Side-chain swaps in an antibody against a tetratricopeptide repeat protein from Hymenobacter siberiensis

Target (residues unprefixed): MYLAQKAWQLARQLNFDKGRGRAQGVIGMVLRERGELPKAYANQQIALQLSCQSHNPEGEASTLNGLGNISLDLRQYPEAIEHYRASEVLYRRL

Starting Fv (heavy chain H:, light chain L:, each numbered sequentially): VH: EVQLVQSGAEVKKPGESLKISCKASGYTFILSWIGWVRQMPGKGLEWMGIIFPLNSDTRYSPSFQGQVTISADKSISTAYLQWSSLKASDTAMYYCARGTSYPRGFGYWGQGTLVTVSS VL: DIQMTQSPSSLSASVGDRVTITCQASQDVYYYLNWYQQKPGKAPKLLIYDADYLHTGVPSRFSGSGSGTDFTLTISSLQPEDIATYYCQQYDINYPVTFGQGTKVEIK

Here is the predicted structure of the unmutated complex.
């Protein structure tokens, strides 16, 4: 009984963190489309952290890809490559 | 090329204040995390904290919360580590380091700043 | 807090030897593990991130493996320039970042 309740509560918390991660990712995409690149980058960093907090590798890979895209827009090519490689690595694990 | 150049060695007495610096170049400063790592003489590495200069989002290790202040000056691409009152136990090498995507590791490091605090 | 325990604390090996260093976390850290190399008098250098991925410019003789609580750094053919102390580091964001105590590698 007690262990099942703890597991259920943890599962609900992880789903909430995944939802926050997706919302921050969408905000970052909108900001990027509007050309607000530093803000877009900051939002993707938050989304990455929320994905890591919930142990969500799919969300982590997606936000790393988003960081790569924004880095490319900023002409930060070494940074973009680093983010894309990290994203690719996580996708291969999936 | 990414470079992190730290301020020079310091010799201080207990109770004195100190602010050491880490000047960054070769990347967009406000869009990368800068962290600080302590290494006491003959000891291992200790994570102290990290800052995102764009918005000053600052995170401290619990062991260092309230013990030091991490800050950044965006206009000169410089991060700082400071003490209001040094202790002899603050004698250590201090490194700044850059991470492109927190919480991933630090790929670029400064040369270190040796701080010696003695009576 | 998550304790990281490295084994061995030190080792000596000959040039060309295969060297293995282990790192054990006190709880599951998934793949959130990095390896650093620190040569005497120098700043640390990131070797491996996310348990098994080489950082840019790191020689291919270095490799990482493991997940969860047990991790391994391997040097397939030890070179003289590999004299250093090696640190594992967990970075599960839900816990304070912690390093292992280090493994000193020397040449016989």
């Amino acid at each position: 009984m007690y262990l099942a309740q703890k597991a259920w509560q943890l599962a609900r918390q992880l789903n909430f963190d995944k939802g926050r991660g997706r919302a921050q990712g969408v905000i970052g995409m909108v900001l990027r489309e509007r050309g607000e690149l530093p803000k877009a980058y900051a939002n993707q960093q938050i989304a990455l952290q929320l994905s890591c907090q919930s142990h969500n590798p799919e969300g982590e890979a997606s936000t790393l890809n988003g960081l790569g895209n924004i880095s490319l827009d900023l002409r930060q090519y070494p940074e973009a490559i680093e983010h894309y490689r990290a994203s690719e690595v996580l996708y291969r694990r999936l | 090329e990414v470079q992190l150049v730290q301020s020079g060695a310091e010799v201080k007495k207990p109770g004195e204040s100190l602010k050491i610096s880490c000047k960054a170049s070769g990347y967009t400063f406000i869009l990368s995390w800068i962290g600080w790592v302590r290494q006491m003489p003959g000891k291992g590495l200790e994570w102290m904290g990290i800052i995102f200069p764009l918005n000053s989002d600052t995170r401290y290790s619990p062991s260092f919360q309230g013990q030091v202040t991490i800050s950044a000056d965006k206009s000169i691409s410089t991060a700082y580590l400071q003490w209001s009152s040094l202790k002899a136990s603050d004698t250590a090498m201090y490194y700044c380091a850059r991470g492109t995507s927190y919480p991933r590791g630090f790929g670029y490091w400064g040369q270190g700043t040796l701080v010696t605090v003695s009576s | 807090d998550i304790q990281m325990t490295q084994s061995p604390s030190s080792l000596s090996a000959s040039v060309g030897d295969r060297v293995t260093i282990t790192c054990q976390a006190s709880q599951d850290v998934y793949y959130y593990l990095n390896w650093y190399q620190q040569k005497p008098g120098k700043a640390p250098k990131l070797l491996i991130y996310d348990a098994d991925y080489l950082h840019t410019g790191v020689p291919s003789r270095f490799s990482g493996s493991g997940s969860g609580t047990d991790f391994t750094l391997t040097i397939s053919s030890l070179q003289p320039e590999d004299i250093a102390t090696y640190y594992c580091q967990q970075y599960d964001i839900n816990y304070p970042v912690t390093f292992g105590q280090g493994t000193k590698v020397e040449i016989k």

Every structure and outcome here is a computed prediction, not a laboratory measurement.

Mutant 1 swaps T to Q at position H:28, R to F at H:98 and Y to D at L:31. The old residues hydrogen-bond to Q76, form a salt bridge with E79, and contact P57, E60, L90 and R93, respectively. What would you expect this to do to binding?

Result: Predicted binding weakens greatly, so the starting design remains the parent. The model cannot place the mutant reliably, and no single swap can be blamed.

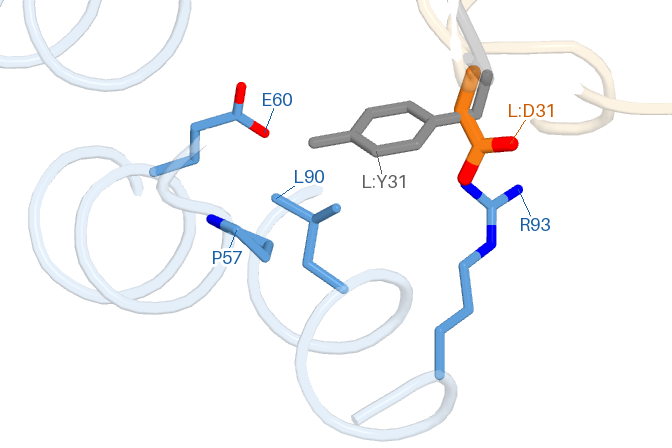
Y to D at L:31 near P57, E60, L90 and R93, with old side chains gray, new ones orange and target residues blue. These views use one predicted model apiece and draw its polar contacts as dashes; the text goes by what most predictions agree on, which may be fewer bonds.

Mutant 2 swaps T to H at H:28, L to Y at H:31 and D to W at L:50. H:T28 bonds to Q76, H:L31 touches P38 and Y41, and L:D50 lies near E60 while its backbone bonds to R93. How is binding affected?

Result: Positively, the model predicts, and this becomes the parent. H:H28 reaches Q76 and E79, H:Y31 lies against Y41, L74 and Q76, and L:W50 meets L90 and R93. Broader packing and relief of acid–acid repulsion may both contribute.

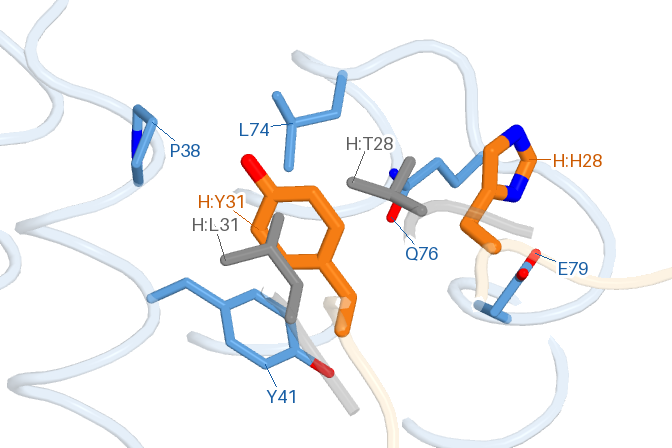
L to Y at H:31 and T to H at H:28, near Y41, L74, Q76 and E79.

Mutant 3 swaps V to I at L:29, which has no lasting target contact. True or false: binding changes very little.

Result: True, as modelled; the parent stays. Isoleucine also makes no steady contact.

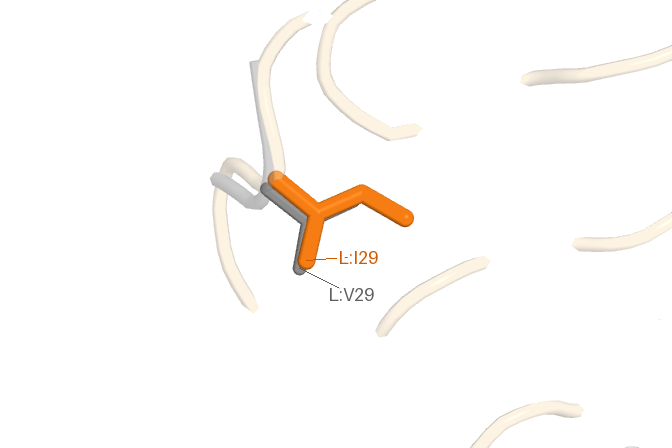
V to I at L:29, with no target residue nearby.

Mutant 4 swaps Y to M at L:53, which rests on V89. Would this mature affinity?

Result: No, predicted affinity stays flat, and the parent is kept. Methionine still covers V89, suggesting that the ring is dispensable.

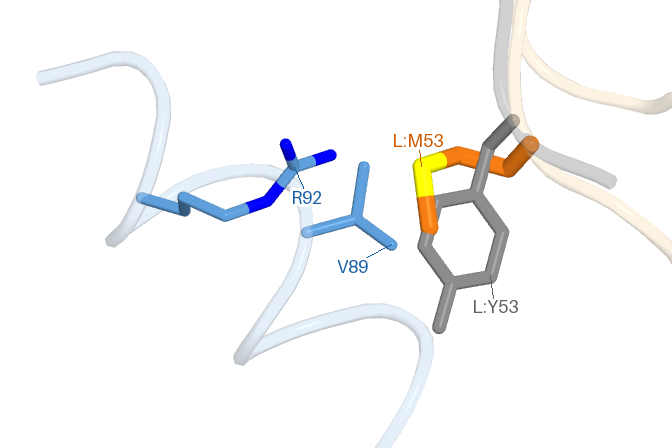
Y to M at L:53, near V89 and R92.

Mutant 5 swaps G to S at H:105, a CDR-H3 position without steady target contact. Would it outcompete the parent?

Result: Yes, by prediction, and it becomes the parent. Serine gains no lasting contact, so the contacts offer no explanation. Replacing flexible glycine might steady the loop.

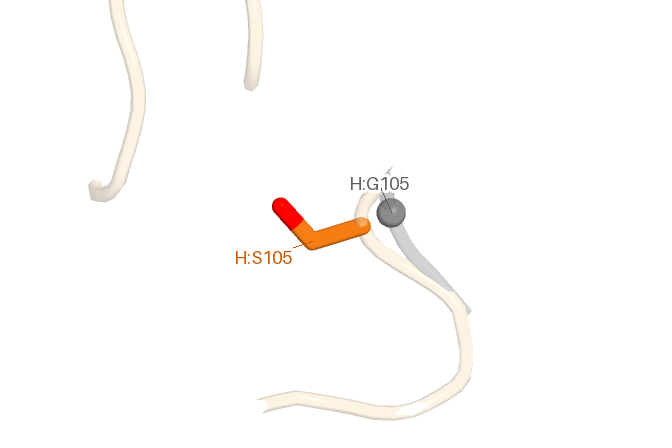
G to S at H:105, with no target residue nearby.

Mutant 6 swaps G to A at H:99, which grazes E82, and W to L at L:50, which rests on L90 and R93. What should happen to binding strength?

Result: It is predicted to rise, and both swaps enter the parent. L:L50 meets A86 and V89, and its backbone bonds to R93. H:A99 has no steady contact, but its neighbours engage: H:R98 pairs with E79, which H:H28 releases, and H:S101 bonds to E82. Better nonpolar fit, a firmer loop or both could be responsible.

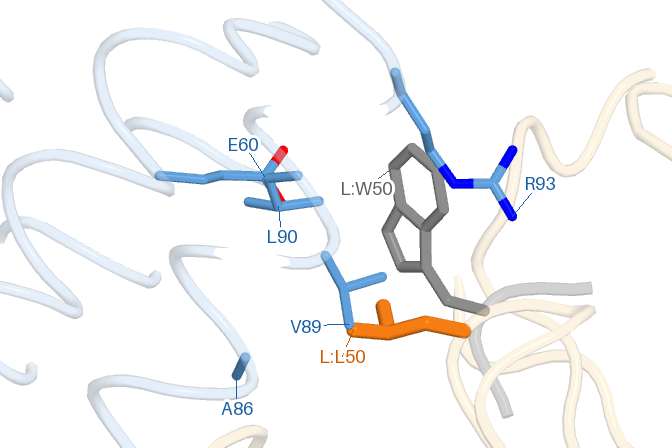
W to L at L:50, near A86, V89, L90 and R93.

Mutant 7 swaps N to T at L:94, which hydrogen-bonds to H55 and the Q53 backbone. How does binding respond?

Result: Hardly at all in the model, so the parent stands. Threonine only brushes both residues, suggesting that those bonds add little.

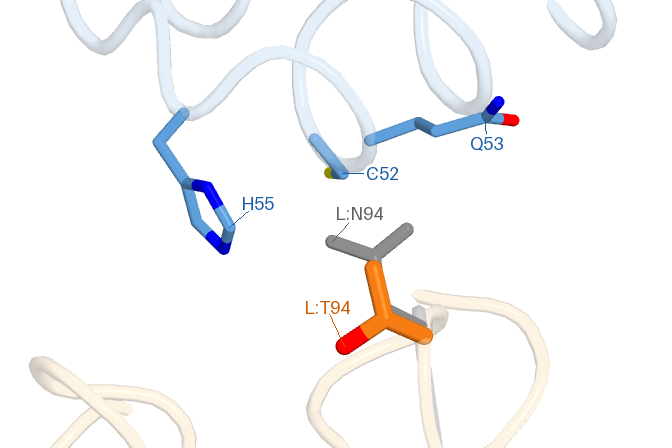
N to T at L:94, near Q53 and H55.

Mutant 8 swaps F to M at H:52, Y to F at L:31 and N to H at L:94. The old residues contact Y41 and Q45; E60, L90 and R93; and Q53 and H55, respectively. True or false: binding barely changes.

Result: False; predicted binding deteriorates, and the parent stays. H:M52 loses Y41, L:F31 lacks the hydroxyl that bonded to E60, and L:H94 touches H55 without bonding to it. These losses may add up, but none is isolated.

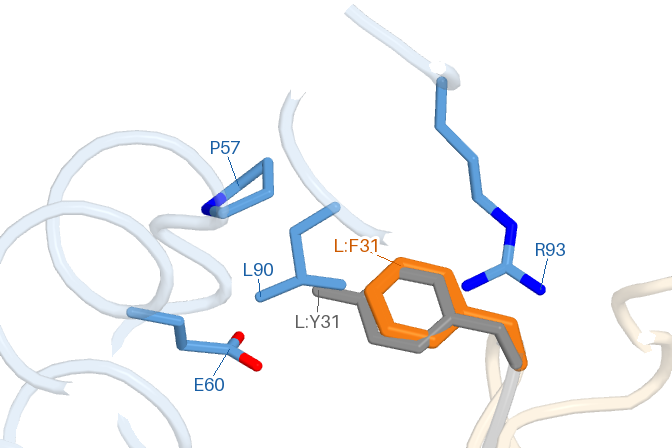
Y to F at L:31, near E60, L90 and R93.

Mutant 9 swaps Y to F at framework position L:49, which skims E82, and Y to T at L:53, which covers R85 and V89. Is this affinity maturation?

Result: No, computed affinity holds level; neither swap is kept. L:F49 has no steady contact, while L:T53 retains V89. Neither tyrosine appears essential.

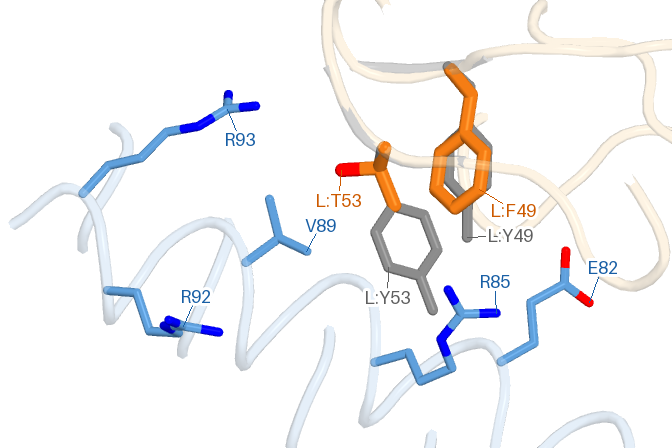
Y to F at L:49 and Y to T at L:53, near E82, R85 and V89.

Mutant 10 swaps F to L at H:52, T to L at H:100 and Y to F at L:53. H:F52 lies against Y41 and Q45, H:T100 grazes E82, and L:Y53 covers R85 and V89. Would it beat the parent for the target?

Result: Plausibly not; they are predicted to be evenly matched, and the parent remains. The leucines only brush Q45 and E82, and L:F53 keeps V89. These positions seem forgiving.

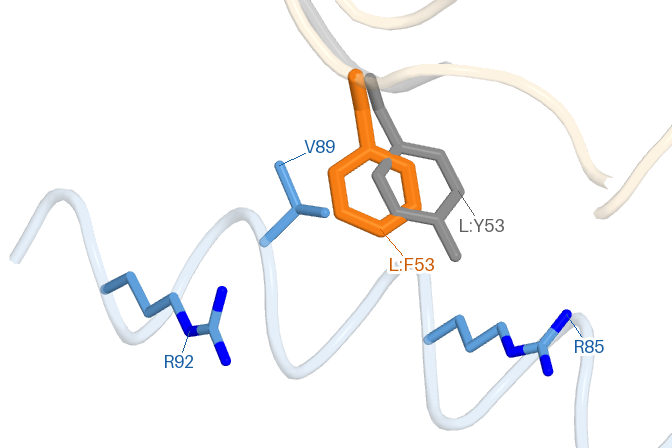
Y to F at L:53, near R85, V89 and R92.

Mutant 11 swaps Y to W at L:30, which touches H55, and Y to D at L:31, which bonds to E60 and contacts L90 and R93. What would you expect of binding?

Result: Probably no change, the model says, so the parent stays. L:W30 keeps H55, and L:D31 forms a salt bridge with R93 that may offset its lost contacts. This aspartate is therefore tolerable here, although it also appears in mutant 1.

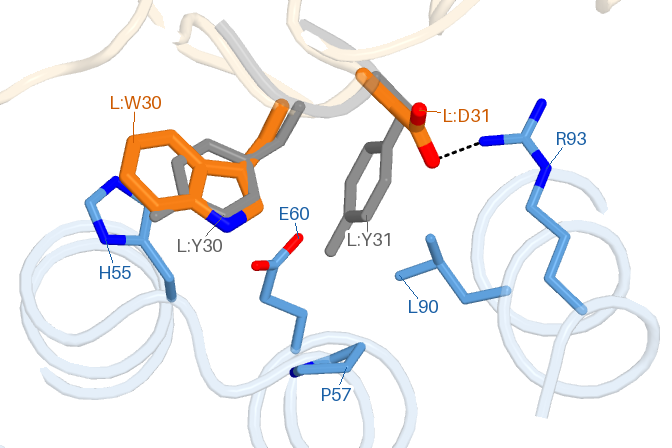
Y to W at L:30 and Y to D at L:31, near H55, E60 and R93.

Mutant 12 swaps Y to R at H:27, which skims E79, and Y to D at L:32, which rests on C52 and bonds to E60. How is binding affected?

Result: Negatively, by prediction; the parent is retained. H:R27 finds no steady partner, and L:D32 puts negative charge beside E60. Repulsion and lost packing are likely causes, though the arginine may contribute.

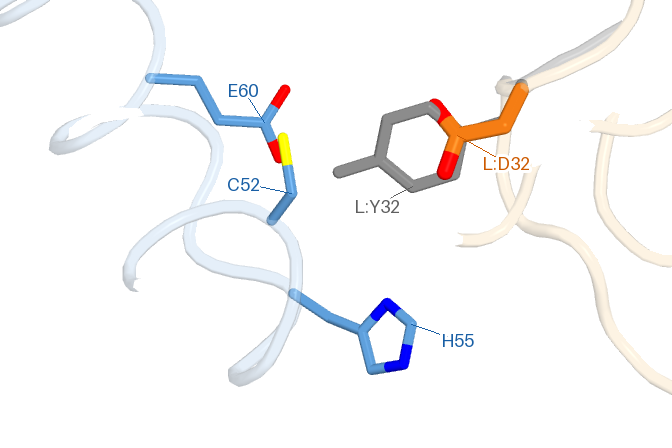
Y to D at L:32, near C52, H55 and E60.

Mutant 13 swaps S to N at H:101, Y to I at L:31 and I to M at L:93. H:S101 bonds to E82 and H83, L:Y31 contacts E60, L90 and R93, and L:I93 lies along Q49, C52 and Q53. True or false: binding is much the same.

Result: False; modelled binding declines, and the parent stays. H:N101 bonds to H83 and the E82 backbone but takes over the L64 contact from H:Y102. L:I31 keeps only R93, while L:M93 preserves the old contacts. Crowding at H:101 or losses at L:31 could be responsible.

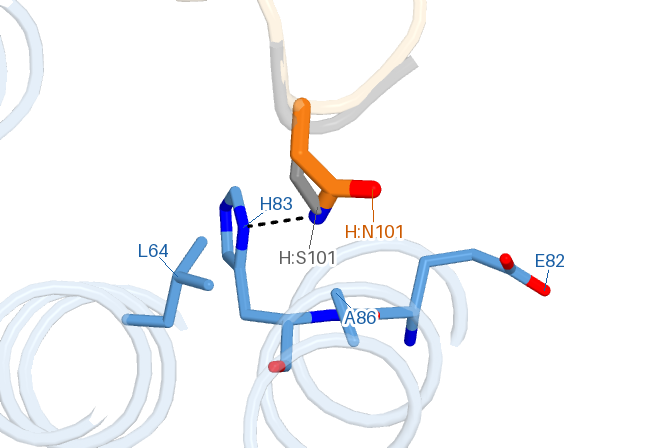
S to N at H:101, near L64, E82 and H83.

Mutant 14 swaps W to F at H:33, which hydrogen-bonds to Q45. Does affinity mature?

Result: No, predicted affinity is unchanged, as is the parent. Phenylalanine lies against Q45, so packing apparently substitutes for the bond.

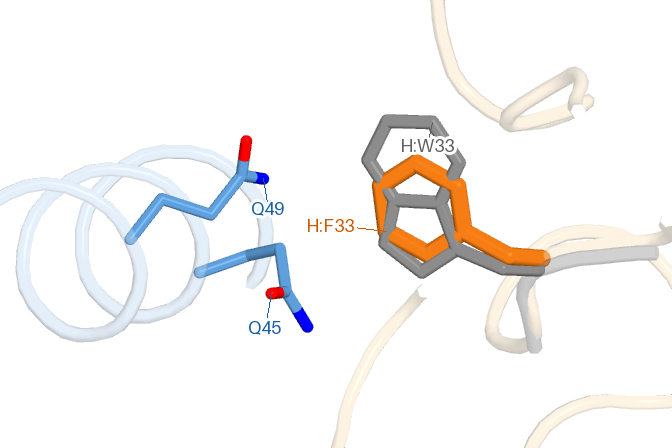
W to F at H:33, near Q45 and Q49.

Mutant 15 swaps S to T at H:101, P to W at H:103 and Y to S at L:30. H:S101 bonds to E82 and H83, H:P103 brushes Q45, L48 and Q49, and L:Y30 touches H55. Would it outcompete the parent?

Result: No, it is predicted to lose, and the parent remains. H:T101 keeps H83 and meets L64 but loses E82, H:W103 presses on L48, Q49 and C52, and L:S30 leaves H55. CDR-L3 also loses bonds to Q53 and H55. Added CDR-H3 bulk may shift the fit, though the swaps cannot be separated.

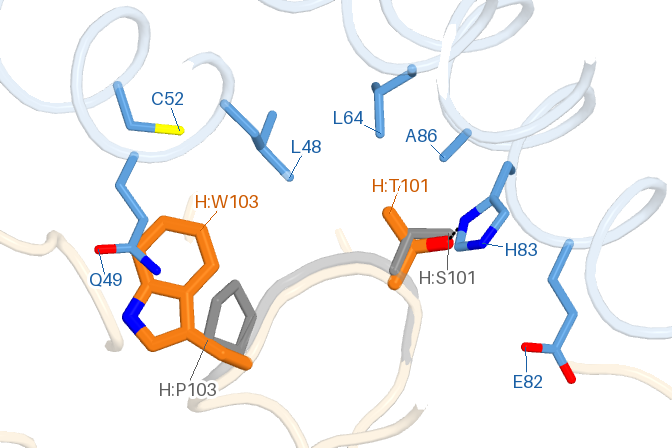
S to T at H:101 and P to W at H:103, near L48, Q49, C52, L64 and H83.

Mutant 16 swaps I to L at L:93, which lies along Q49, C52 and Q53. What, if anything, happens to binding?

Result: Probably nothing, as computed; the parent stays. Leucine retains Q49 and C52, which seems sufficient.

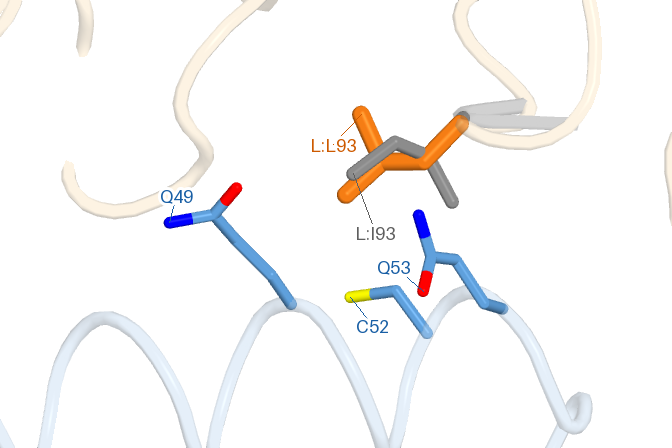
I to L at L:93, near Q49, C52 and Q53.

Mutant 17 swaps S to L at H:101, whose backbone bonds to E82 and whose side chain bonds to H83. How does binding fare?

Result: Worse, the model predicts, so the parent is kept. Leucine contacts L64, E82 and H83 but loses the hydrogen bonds, and H:Y102 leaves L64. Asparagine and threonine keep the H83 bond yet also belong to poorer mutants, so size may matter alongside polarity.

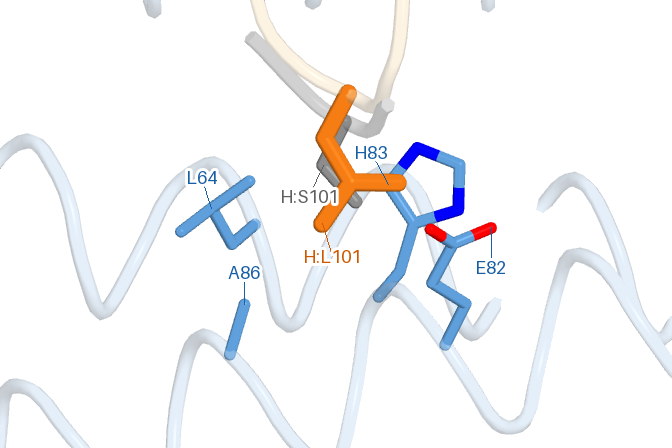
S to L at H:101, near L64, E82 and H83.

The best design is mutant 6, predicted to bind far better than the start. It carries H:H28, H:Y31, H:A99, H:S105 and L:L50.

Final sequence: VH: EVQLVQSGAEVKKPGESLKISCKASGYHFIYSWIGWVRQMPGKGLEWMGIIFPLNSDTRYSPSFQGQVTISADKSISTAYLQWSSLKASDTAMYYCARATSYPRSFGYWGQGTLVTVSS VL: DIQMTQSPSSLSASVGDRVTITCQASQDVYYYLNWYQQKPGKAPKLLIYLADYLHTGVPSRFSGSGSGTDFTLTISSLQPEDIATYYCQQYDINYPVTFGQGTKVEIK

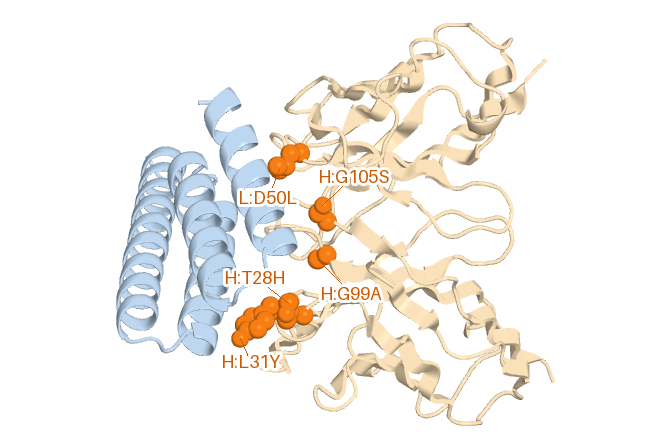
The final complex, with the target pale blue, the binder pale orange and changed side chains as orange spheres.

The predictions favor a small, polar serine at H:101 against E82 and H83, and tyrosines at H:102 and L:32 that cover C52 and hydrogen-bond to E60. They also favor, though only in combinations, histidine at H:28 by Q76, tyrosine at H:31 across Y41 and L74, leucine at L:50 on A86 and V89, and alanine at H:99. Serine at H:105 helps on its own, without steady contact. H:R98 and L:D52 supply opposite charges to E79 and R93, although the E79 pairing comes and goes.

Either aromatic tested serves at H:33, either branched aliphatic serves at L:93, and L:53 accepts varied side chains that reach V89. The predictions argue against enlarging H:101 and, less certainly, against bulk at H:103 or acids facing E60 from L:32 or L:50.